# Minibinder substitutions against a TIGR04076 family protein

The target is a TIGR04076 family protein from Candidatus Bathyarchaeota archaeon.

Target sequence: MVQPDSYGGAVMAHNLRITVLRTLDPSELFDEMPVTRMDWMVPCEVFSEGQEFIVEGLRVPEGFCESAWRAINHNVRTLLYGGVLPHHEEGNVAVNCCTDGLRPVIFKIERI

Starting binder sequence: DEEVWKYTYKDGDIMFLVFIFNDEDEPEAMVNVFKDGRQFVFMFPGDLTEDDVKELIDKAKSKVN

Predicted starting complex, target first:
Amino acid sequence: MVQPDSYGGAVMAHNLRITVLRTLDPSELFDEMPVTRMDWMVPCEVFSEGQEFIVEGLRVPEGFCESAWRAINHNVRTLLYGGVLPHHEEGNVAVNCCTDGLRPVIFKIERI
Amino acid sequence: DEEVWKYTYKDGDIMFLVFIFNDEDEPEAMVNVFKDGRQFVFMFPGDLTEDDVKELIDKAKSKVN
Repeated sequence: MVQPDSYGGAVMAHNLRITVLRTLDPSELFDEMPVTRMDWMVPCEVFSEGQEFIVEGLRVPEGFCESAWRAINHNVRTLLYGGVLPHHEEGNVAVNCCTDGLRPVIFKIERI
Repeated sequence: DEEVWKYTYKDGDIMFLVFIFNDEDEPEAMVNVFKDGRQFVFMFPGDLTEDDVKELIDKAKSKVN
């Protein structure tokens, strides 16, 4: 049985900045479309590349798509409460995407 | 308002990061497992405390084979 090392205690919420890095078209992801493209299928019109949102507490920012919020919520919560993501050098940053696999939006989430 | 508790466990090369969210409406724990450069996330509903952390880690560990 392995004896784990542990550290624990109450934590307070930080603030986050979410930056829209990319709003993608399906042609950027697929050489051959996996579905038939409809006339309305354009890159996301809710978000613009470079757009920023400030997160204060665990509350969706005004104008942030609820589906995208759910998709990134695990890392929003992790970073908001002082977690460190050890799989890259910037432990206070996450890069995640919305729920749309055809026209994804890519976000940077950073603790500020 | 909401009280959040954070616990960090290391078991060899695997890191566990546990949050307990003491929300009066939807209390729950979130367990992050960082293994082999990947992040696995598990949610456990219920009124959980520091005493439950070892059991939560064991449950999450069993799922990341």

All structures and binding effects described here are predicted by computation, and none is measured.

Design 1. F19L/M30F alters two binder residues that face a target helix. F19, on strand 2, rests against target T78 and Y81, and M30, on strand 3, against target H74, R77 and T78. After these substitutions, the predicted affinity is far lower, and the starting sequence remains the working design. The variant has no reliably modelled placement on the target. Leucine may cover too little of the helix, or phenylalanine may fit poorly where flexible methionine sat, but the two effects cannot be separated.

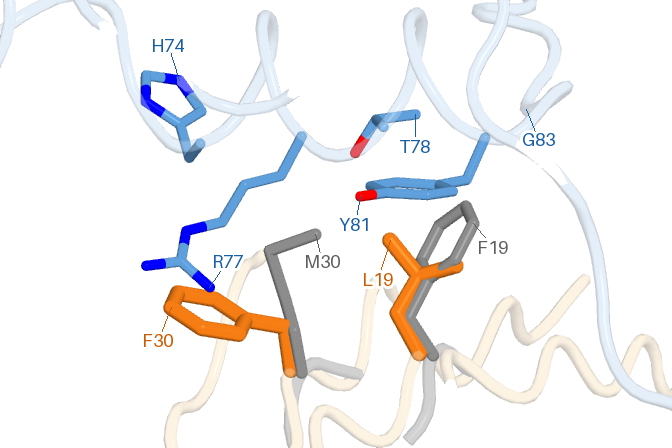
F19L/M30F beside target H74, R77, T78 and Y81, with old side chains in gray, new ones in orange and target residues in blue. In every panel, a dashed line is a polar contact in that particular model; only those that persist from model to model count as bonds in the text.

Design 2. W5Y replaces the tryptophan on binder strand 1 that lies over target G9 and A10. By the model's reckoning, the variant binds about as well as the working design, and it is not kept. Tyrosine covers the same two residues, so the smaller ring seems sufficient. Further along the strand, binder T8 loses its backbone hydrogen bond to target Y7, and binder Y9 its packing against target S6, at no evident net cost.

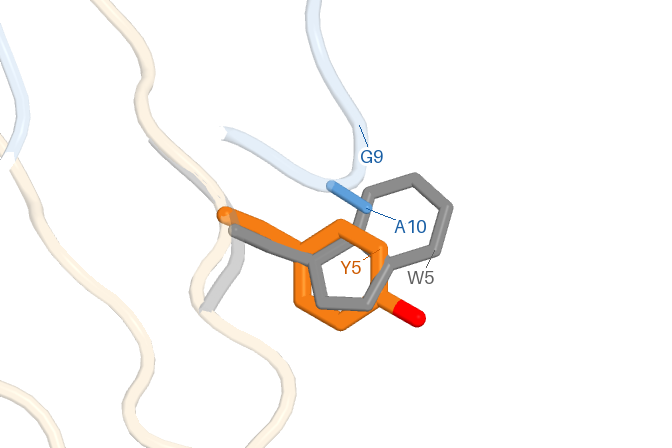
W5Y with target G9 and A10.

Design 3. D11G removes a side chain on binder strand 1 that has no lasting contact with the target. With this substitution, the binder's predicted hold loosens, so D11 stays. Glycine makes no lasting contact either, and the contacts do not explain the loss. One possibility is that its flexibility destabilizes the strand that pairs with the target.

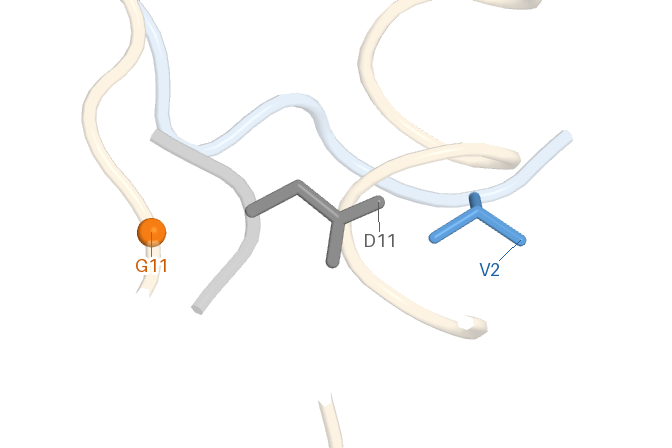
D11G with target V2.

Design 4. L17Q puts an amide on binder strand 2, where leucine sits against target G83. What the variant does to predicted binding is improve it, and it becomes the working design. Q17 forms a hydrogen bond to the backbone of target V84, while binder K6 trades its hydrogen bond to the target G82 backbone for a packing contact. The gain probably comes from giving an exposed backbone group in this target loop a polar partner, which leucine cannot supply.

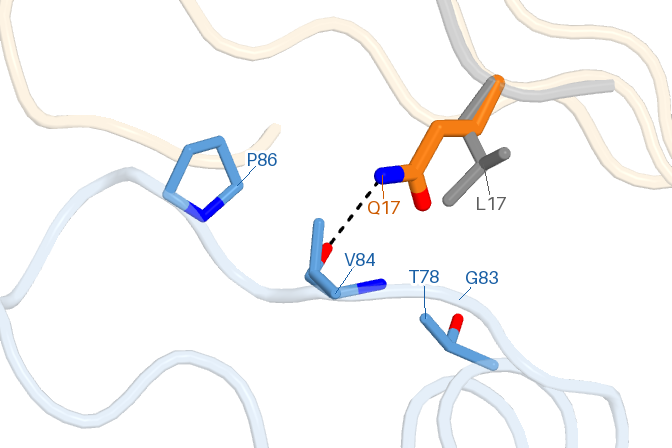
L17Q with target T78, G83, V84 and P86.

Design 5. D1G changes the binder's first residue, which only grazes target M12. The substitution makes no real difference to predicted binding and is not carried forward. Glycine grazes the same residue, which suggests that the acidic side chain at this terminus contributes little.

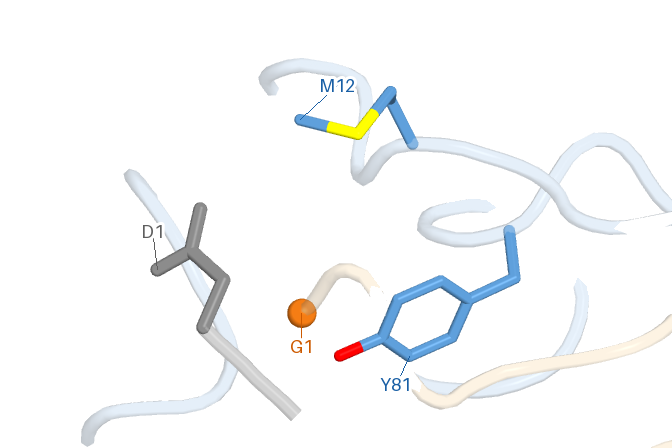
D1G with target M12 and Y81.

Design 6. W5Y/K6F/M43F spans binder strands 1 and 4. W5 covers target G9 and A10, K6 pairs its backbone with target G9 and touches target V11 and G82, and M43 brushes target R77. After these substitutions, the predicted affinity is higher, and all three enter the working design. F6 keeps the lysine's contacts and adds target G83, Y5 matches the tryptophan's, and F43 only brushes target H74 and R77. Binder Y7 also gains contact with target G9. A flat ring against the target's glycine-rich loop is a plausible source of the gain, since W5Y alone was neutral, but neither K6F nor M43F is tested separately.

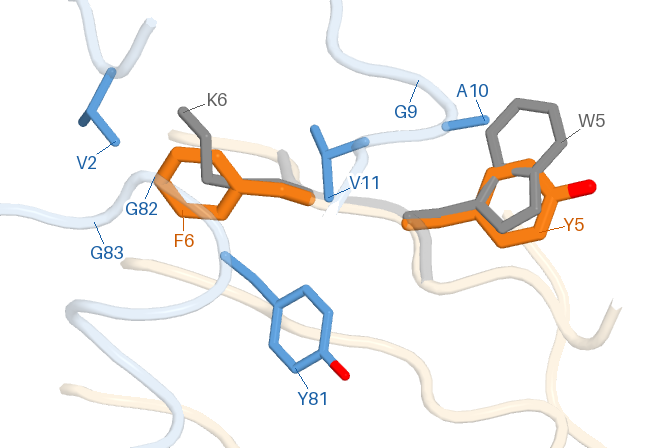
K6F and W5Y with target G9, A10, V11, G82 and G83.

Design 7. F19S/F21Q/N32L changes three binder residues over the target helix. F19 lies against target T78 and Y81, F21 lies against target R77 and Y81, and N32 hydrogen-bonds to target T78. By the model's reckoning, the variant is a much weaker binder than the working design, which stands. S19 hydrogen-bonds to target R77, Q21 only skims target L58 and R77, and L32 touches target T78 without the hydrogen bond. Nearby contacts shift too, with binder F6 exchanging target G82 for Y81. The new polar contacts probably cannot replace the surface buried by two aromatic rings, although N32L may share the blame.

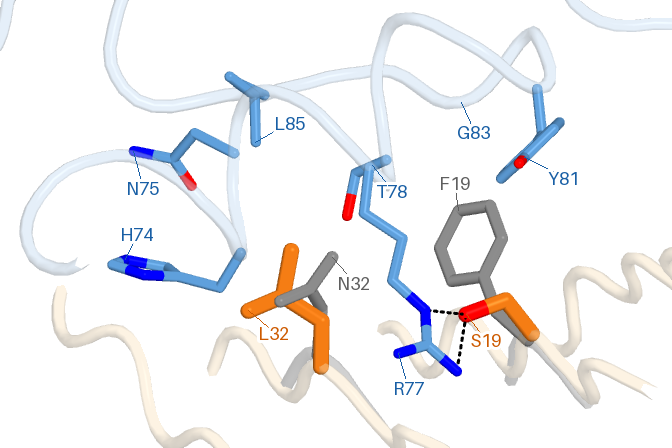
F19S and N32L with target H74, N75, R77, T78 and Y81.

Design 8. Y7F/Q17E/Q39N makes three chemically modest changes to the binder. Its Y7 lies over target G8 and G9, Q17 bonds to the target V84 backbone, and Q39, on strand 4, hydrogen-bonds to target N75. With these substitutions, the modelled hold on the target loosens sharply, and none is kept. F7 retains the ring's contacts, and E17 still bonds to target V84 while also touching G83. The shorter N39 loses target N75 and rests against target H87. The lost bond, or the cost of partly burying a charge at position 17, could account for the drop.

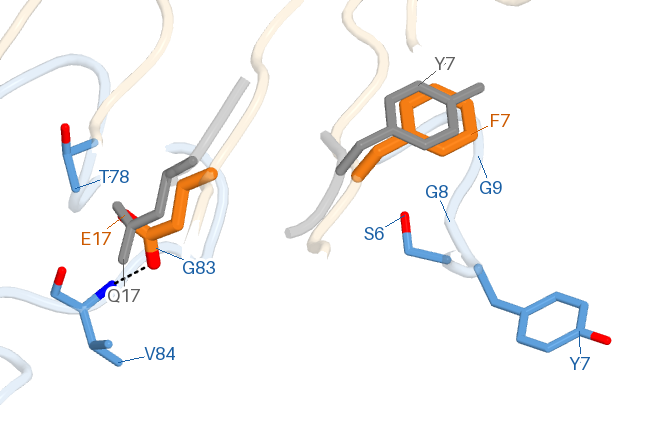
Y7F and Q17E with target G8, G9, G83 and V84.

Design 9. D58E lengthens an acidic side chain on the binder's helix that has no persistent target contact. What this does to predicted binding is essentially nothing, and D58 stays. Glutamate does not engage the target either, as might be expected for a conservative change away from the interface.

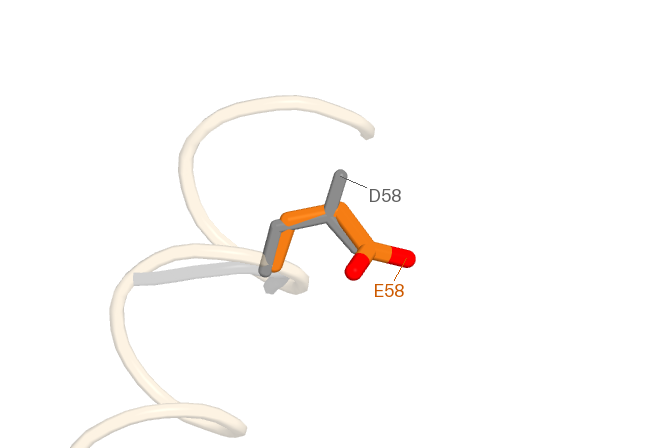
D58E, with no target residue near enough to be drawn.

Design 10. F21N removes the ring on binder strand 2 that lies against target R77 and Y81. The substitution hurts predicted binding and is dropped. Asparagine makes no stable contact with the target. Binder F19 picks up target G83, while binder Y7 loses target G9. As a single substitution, this shows that F21 matters in the model, probably because its ring buries the side of the target's tyrosine and the nonpolar stem of its arginine.

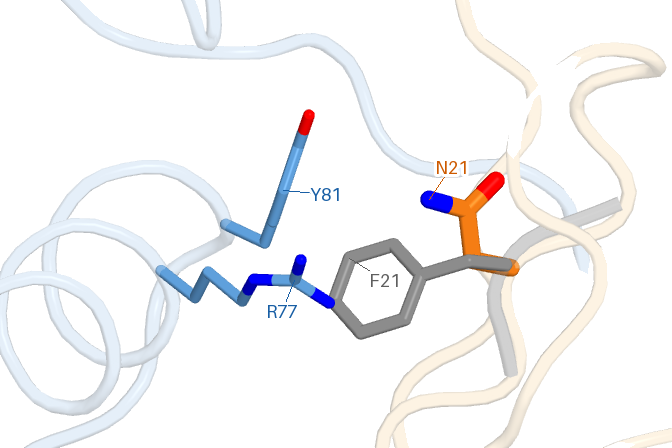
F21N with target R77 and Y81.

Design 11. E2P/N22K changes two binder loop residues, neither in regular contact with the target. After these substitutions, the predicted affinity is higher, and the variant becomes the working design. P2 just reaches target L58 and Y81, K22 makes no regular contact, and binder Y7 loses its contact with target G9. These contacts hardly explain the gain. Proline may stiffen the approach to strand 1, or the less negative net charge may help, and neither substitution can be credited alone.

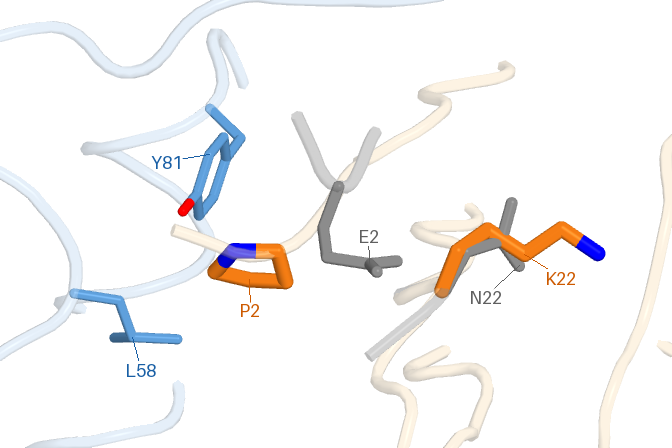
E2P/N22K with target L58 and Y81.

Design 12. Y5M/F6V removes two adjacent rings from binder strand 1. Y5 covers target G9 and A10, while F6 pairs its backbone with target G9 and lies against target V11, G82 and G83. By the model's reckoning, the variant is a weaker binder than the working design, so both rings stay. M5 keeps the tyrosine's contacts. V6 retains the backbone bond and the contact with target V11, but reaches neither loop glycine. This supports the idea that position 6 benefits from reaching the target loop, though a cost from Y5M is not excluded.

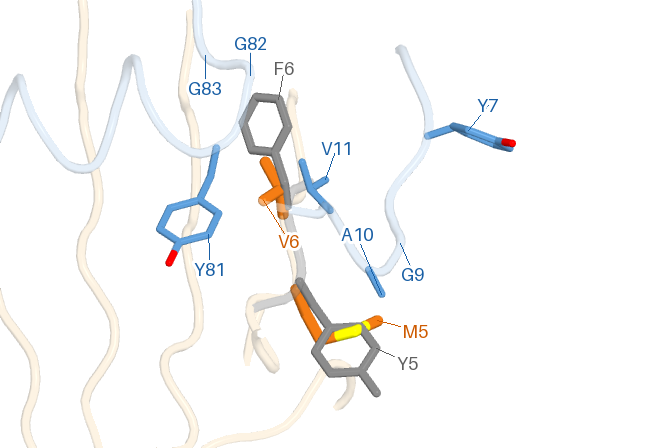
Y5M/F6V with target G9, A10, V11, G82 and G83.

Design 13. Q17M/E28A/M30R alters binder strands 2 and 3. Q17 bonds to the target V84 backbone, E28 forms a salt bridge with target R77, and M30 sits against target H74 and R77. With these substitutions, the predicted hold loosens greatly, and the working design is unchanged. The model finds no trustworthy bound arrangement, so any explanation rests on chemistry alone. Methionine cannot reproduce the glutamine's hydrogen bond, and the other two changes remove a negative charge and add a positive one beside target R77, which may repel it.

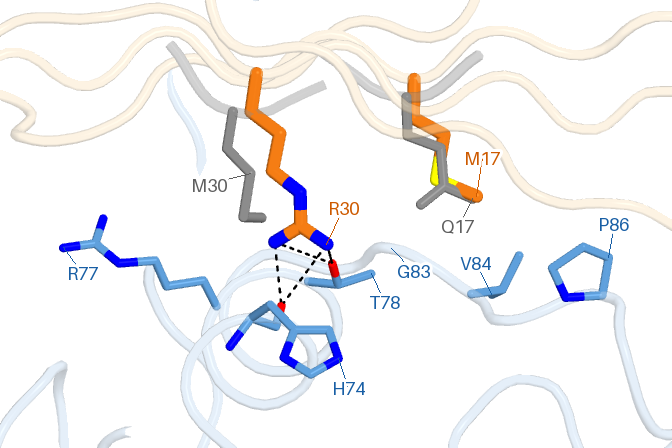
M30R and Q17M with target H74, R77, T78 and V84.

Design 14. Y9F/F34W exchanges aromatic residues on binder strands 1 and 3. Y9 lightly touches target S6, and F34 rests on the target loop at L85, P86 and H87. What the variant does to computed binding is next to nothing, and it is not adopted. F9 settles against target Q3 and S6, W34 covers the same loop residues as before, and binder Y7 regains target G9. Position 34 appears to have room for a larger ring, but the added contacts bring no net benefit.

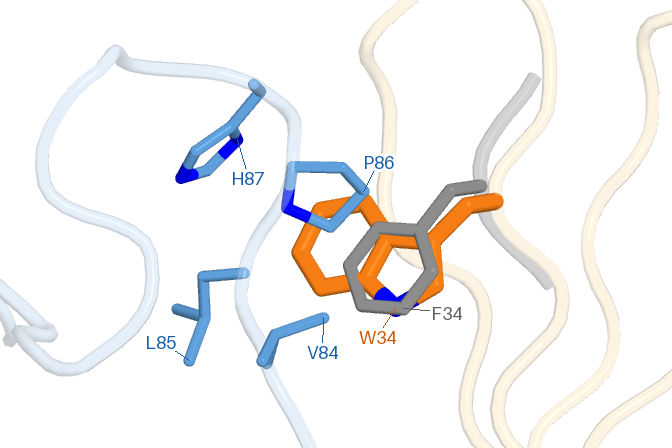
F34W with target V84, L85, P86 and H87.

Design 15. V4D places a charge on binder strand 1, where valine pairs its backbone with target V11 and nestles against target V11 and Y81. The substitution hurts predicted binding, so V4 stays. D4 keeps the backbone bond and the contact with target Y81 but loses the packing against V11. Gains by binder Y7 at target G9 and binder F43 at target R77 do not compensate. Aspartate is probably costly to desolvate in this nonpolar spot, and it also suits a strand less well than valine.

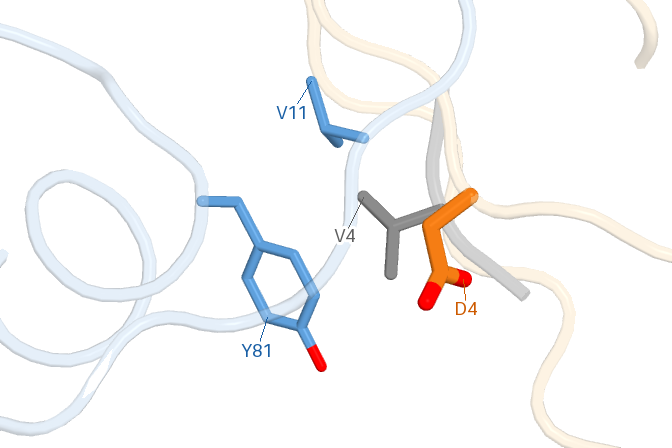
V4D with target V11 and Y81.

Design 16. E28L replaces the glutamate on binder strand 3 that forms the salt bridge with target R77. After this substitution, the predicted affinity is about the same, and E28 is retained. Leucine makes only a glancing contact with the arginine, and binder Y7 regains target G9. The salt bridge seems dispensable, perhaps because water competes for both charges. Its loss alone is therefore an unlikely explanation for design 13.

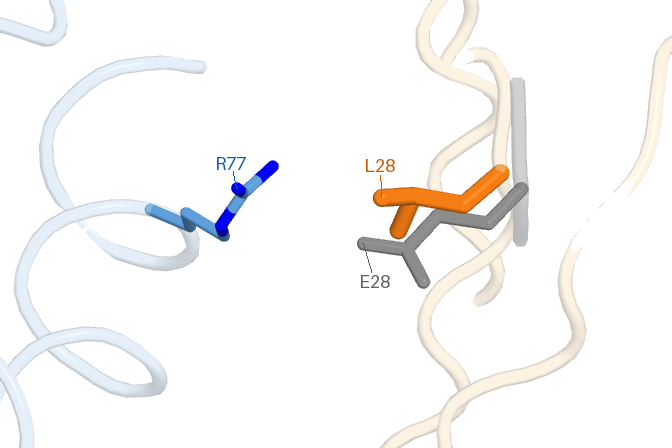
E28L with target R77.

Design 17. M30N shortens the side chain on binder strand 3 that lies against target H74 and R77. By the model's reckoning, the variant binds more weakly than the working design, and it is set aside. N30 loses target H74 and only skims R77, while binder F21 gains contact with target L58. Methionine's long, flexible, nonpolar chain probably fills a space against the helix that a short amide leaves open.

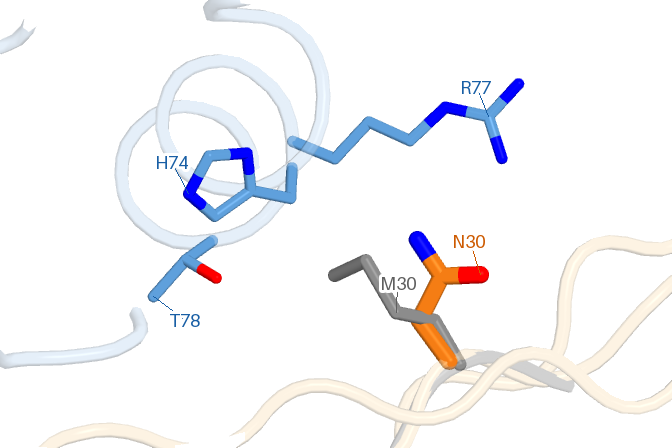
M30N with target H74, R77 and T78.

Design 18. F19K/F34M/Q39F runs across binder strands 2, 3 and 4. F19 contacts target T78 and Y81, F34 contacts target L85, P86 and H87, and Q39 hydrogen-bonds to target N75. With these substitutions, the predicted hold becomes far looser, and none is carried forward. The modelled complex is too uncertain to assign new contacts. A charge in the nonpolar site at position 19, the missing ring at 34 and the missing amide at 39 could each contribute.

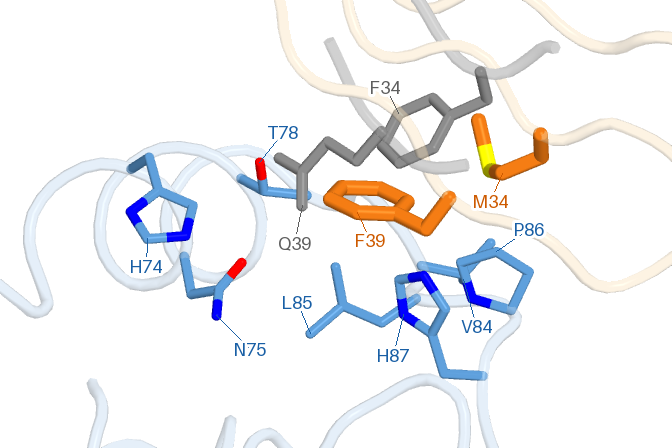
Q39F and F34M with target H74, N75, L85, P86 and H87.

Design 19. Q17N/N32T shortens two polar binder side chains. Q17 hydrogen-bonds to the target V84 backbone, and N32 to target T78. What the variant does to predicted binding is reduce it greatly, and the working design stands. N17 and T32 remain in only faint contact with those partners and form neither bond, although binder M15 gains contact with target P86. Polarity alone appears insufficient without the reach to make the bonds, but the share of each substitution is unknown.

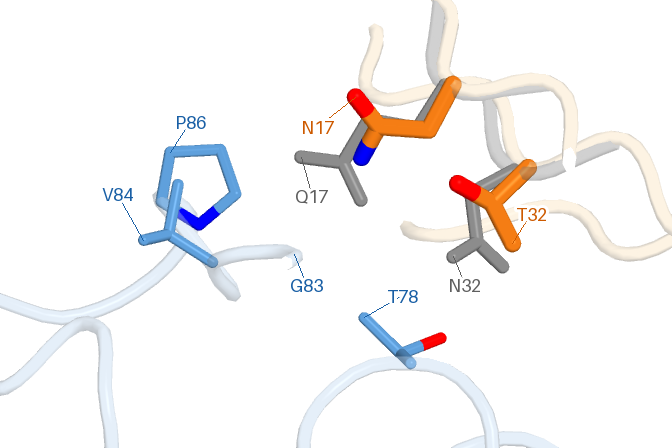
Q17N/N32T with target T78, G83, V84 and P86.

The best design overall is design 11, which carries E2P/W5Y/K6F/L17Q/N22K/M43F relative to the start. It is predicted to bind far better than the starting binder, and its interface is modelled with confidence.

Final binder sequence: DPEVYFYTYKDGDIMFQVFIFKDEDEPEAMVNVFKDGRQFVFFFPGDLTEDDVKELIDKAKSKVN

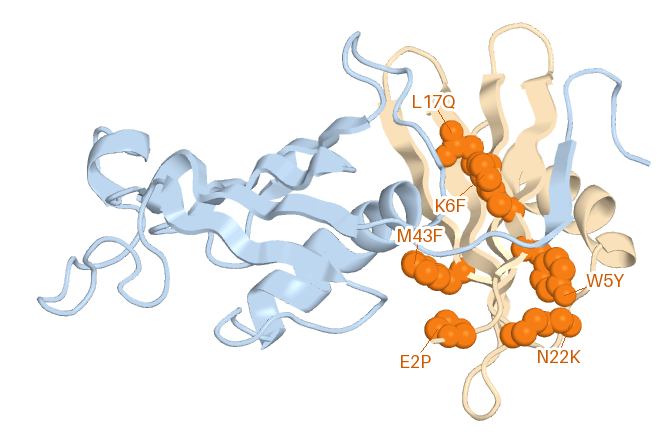
The whole final complex, with the target in pale blue, the binder in pale orange and the side chains that differ from the start as orange spheres.

The predictions favor a binder whose first strand pairs with the target, through backbone hydrogen bonds from binder positions 4, 6 and 8 to target V11, G9 and Y7. Along that strand they favor nonpolar valine at 4, accept tyrosine or tryptophan at 5, and appear to prefer a ring at 6 that reaches target G82 and G83. Over the target helix, they favor phenylalanine at binder position 21 and methionine at 30, each supported by a single substitution. Phenylalanine at 19 and an aromatic ring at 34, the latter against target L85 to H87, also seem preferred, on evidence from combined changes only.

Around this packing, the predictions favor neutral amides long enough to reach their partners: binder Q17 to the target V84 backbone and, less certainly, binder N32 to target T78 and binder Q39 to target N75. The P2 and K22 pair helps for unclear reasons, while binder positions 1, 28 and 58 tolerate the substitutions tried. The predictions argue against aspartate at 4, glycine at 11 and short polar residues at 21 or 30. They also disfavor combinations that shorten the amides or bring charges into positions 17, 19 or 30.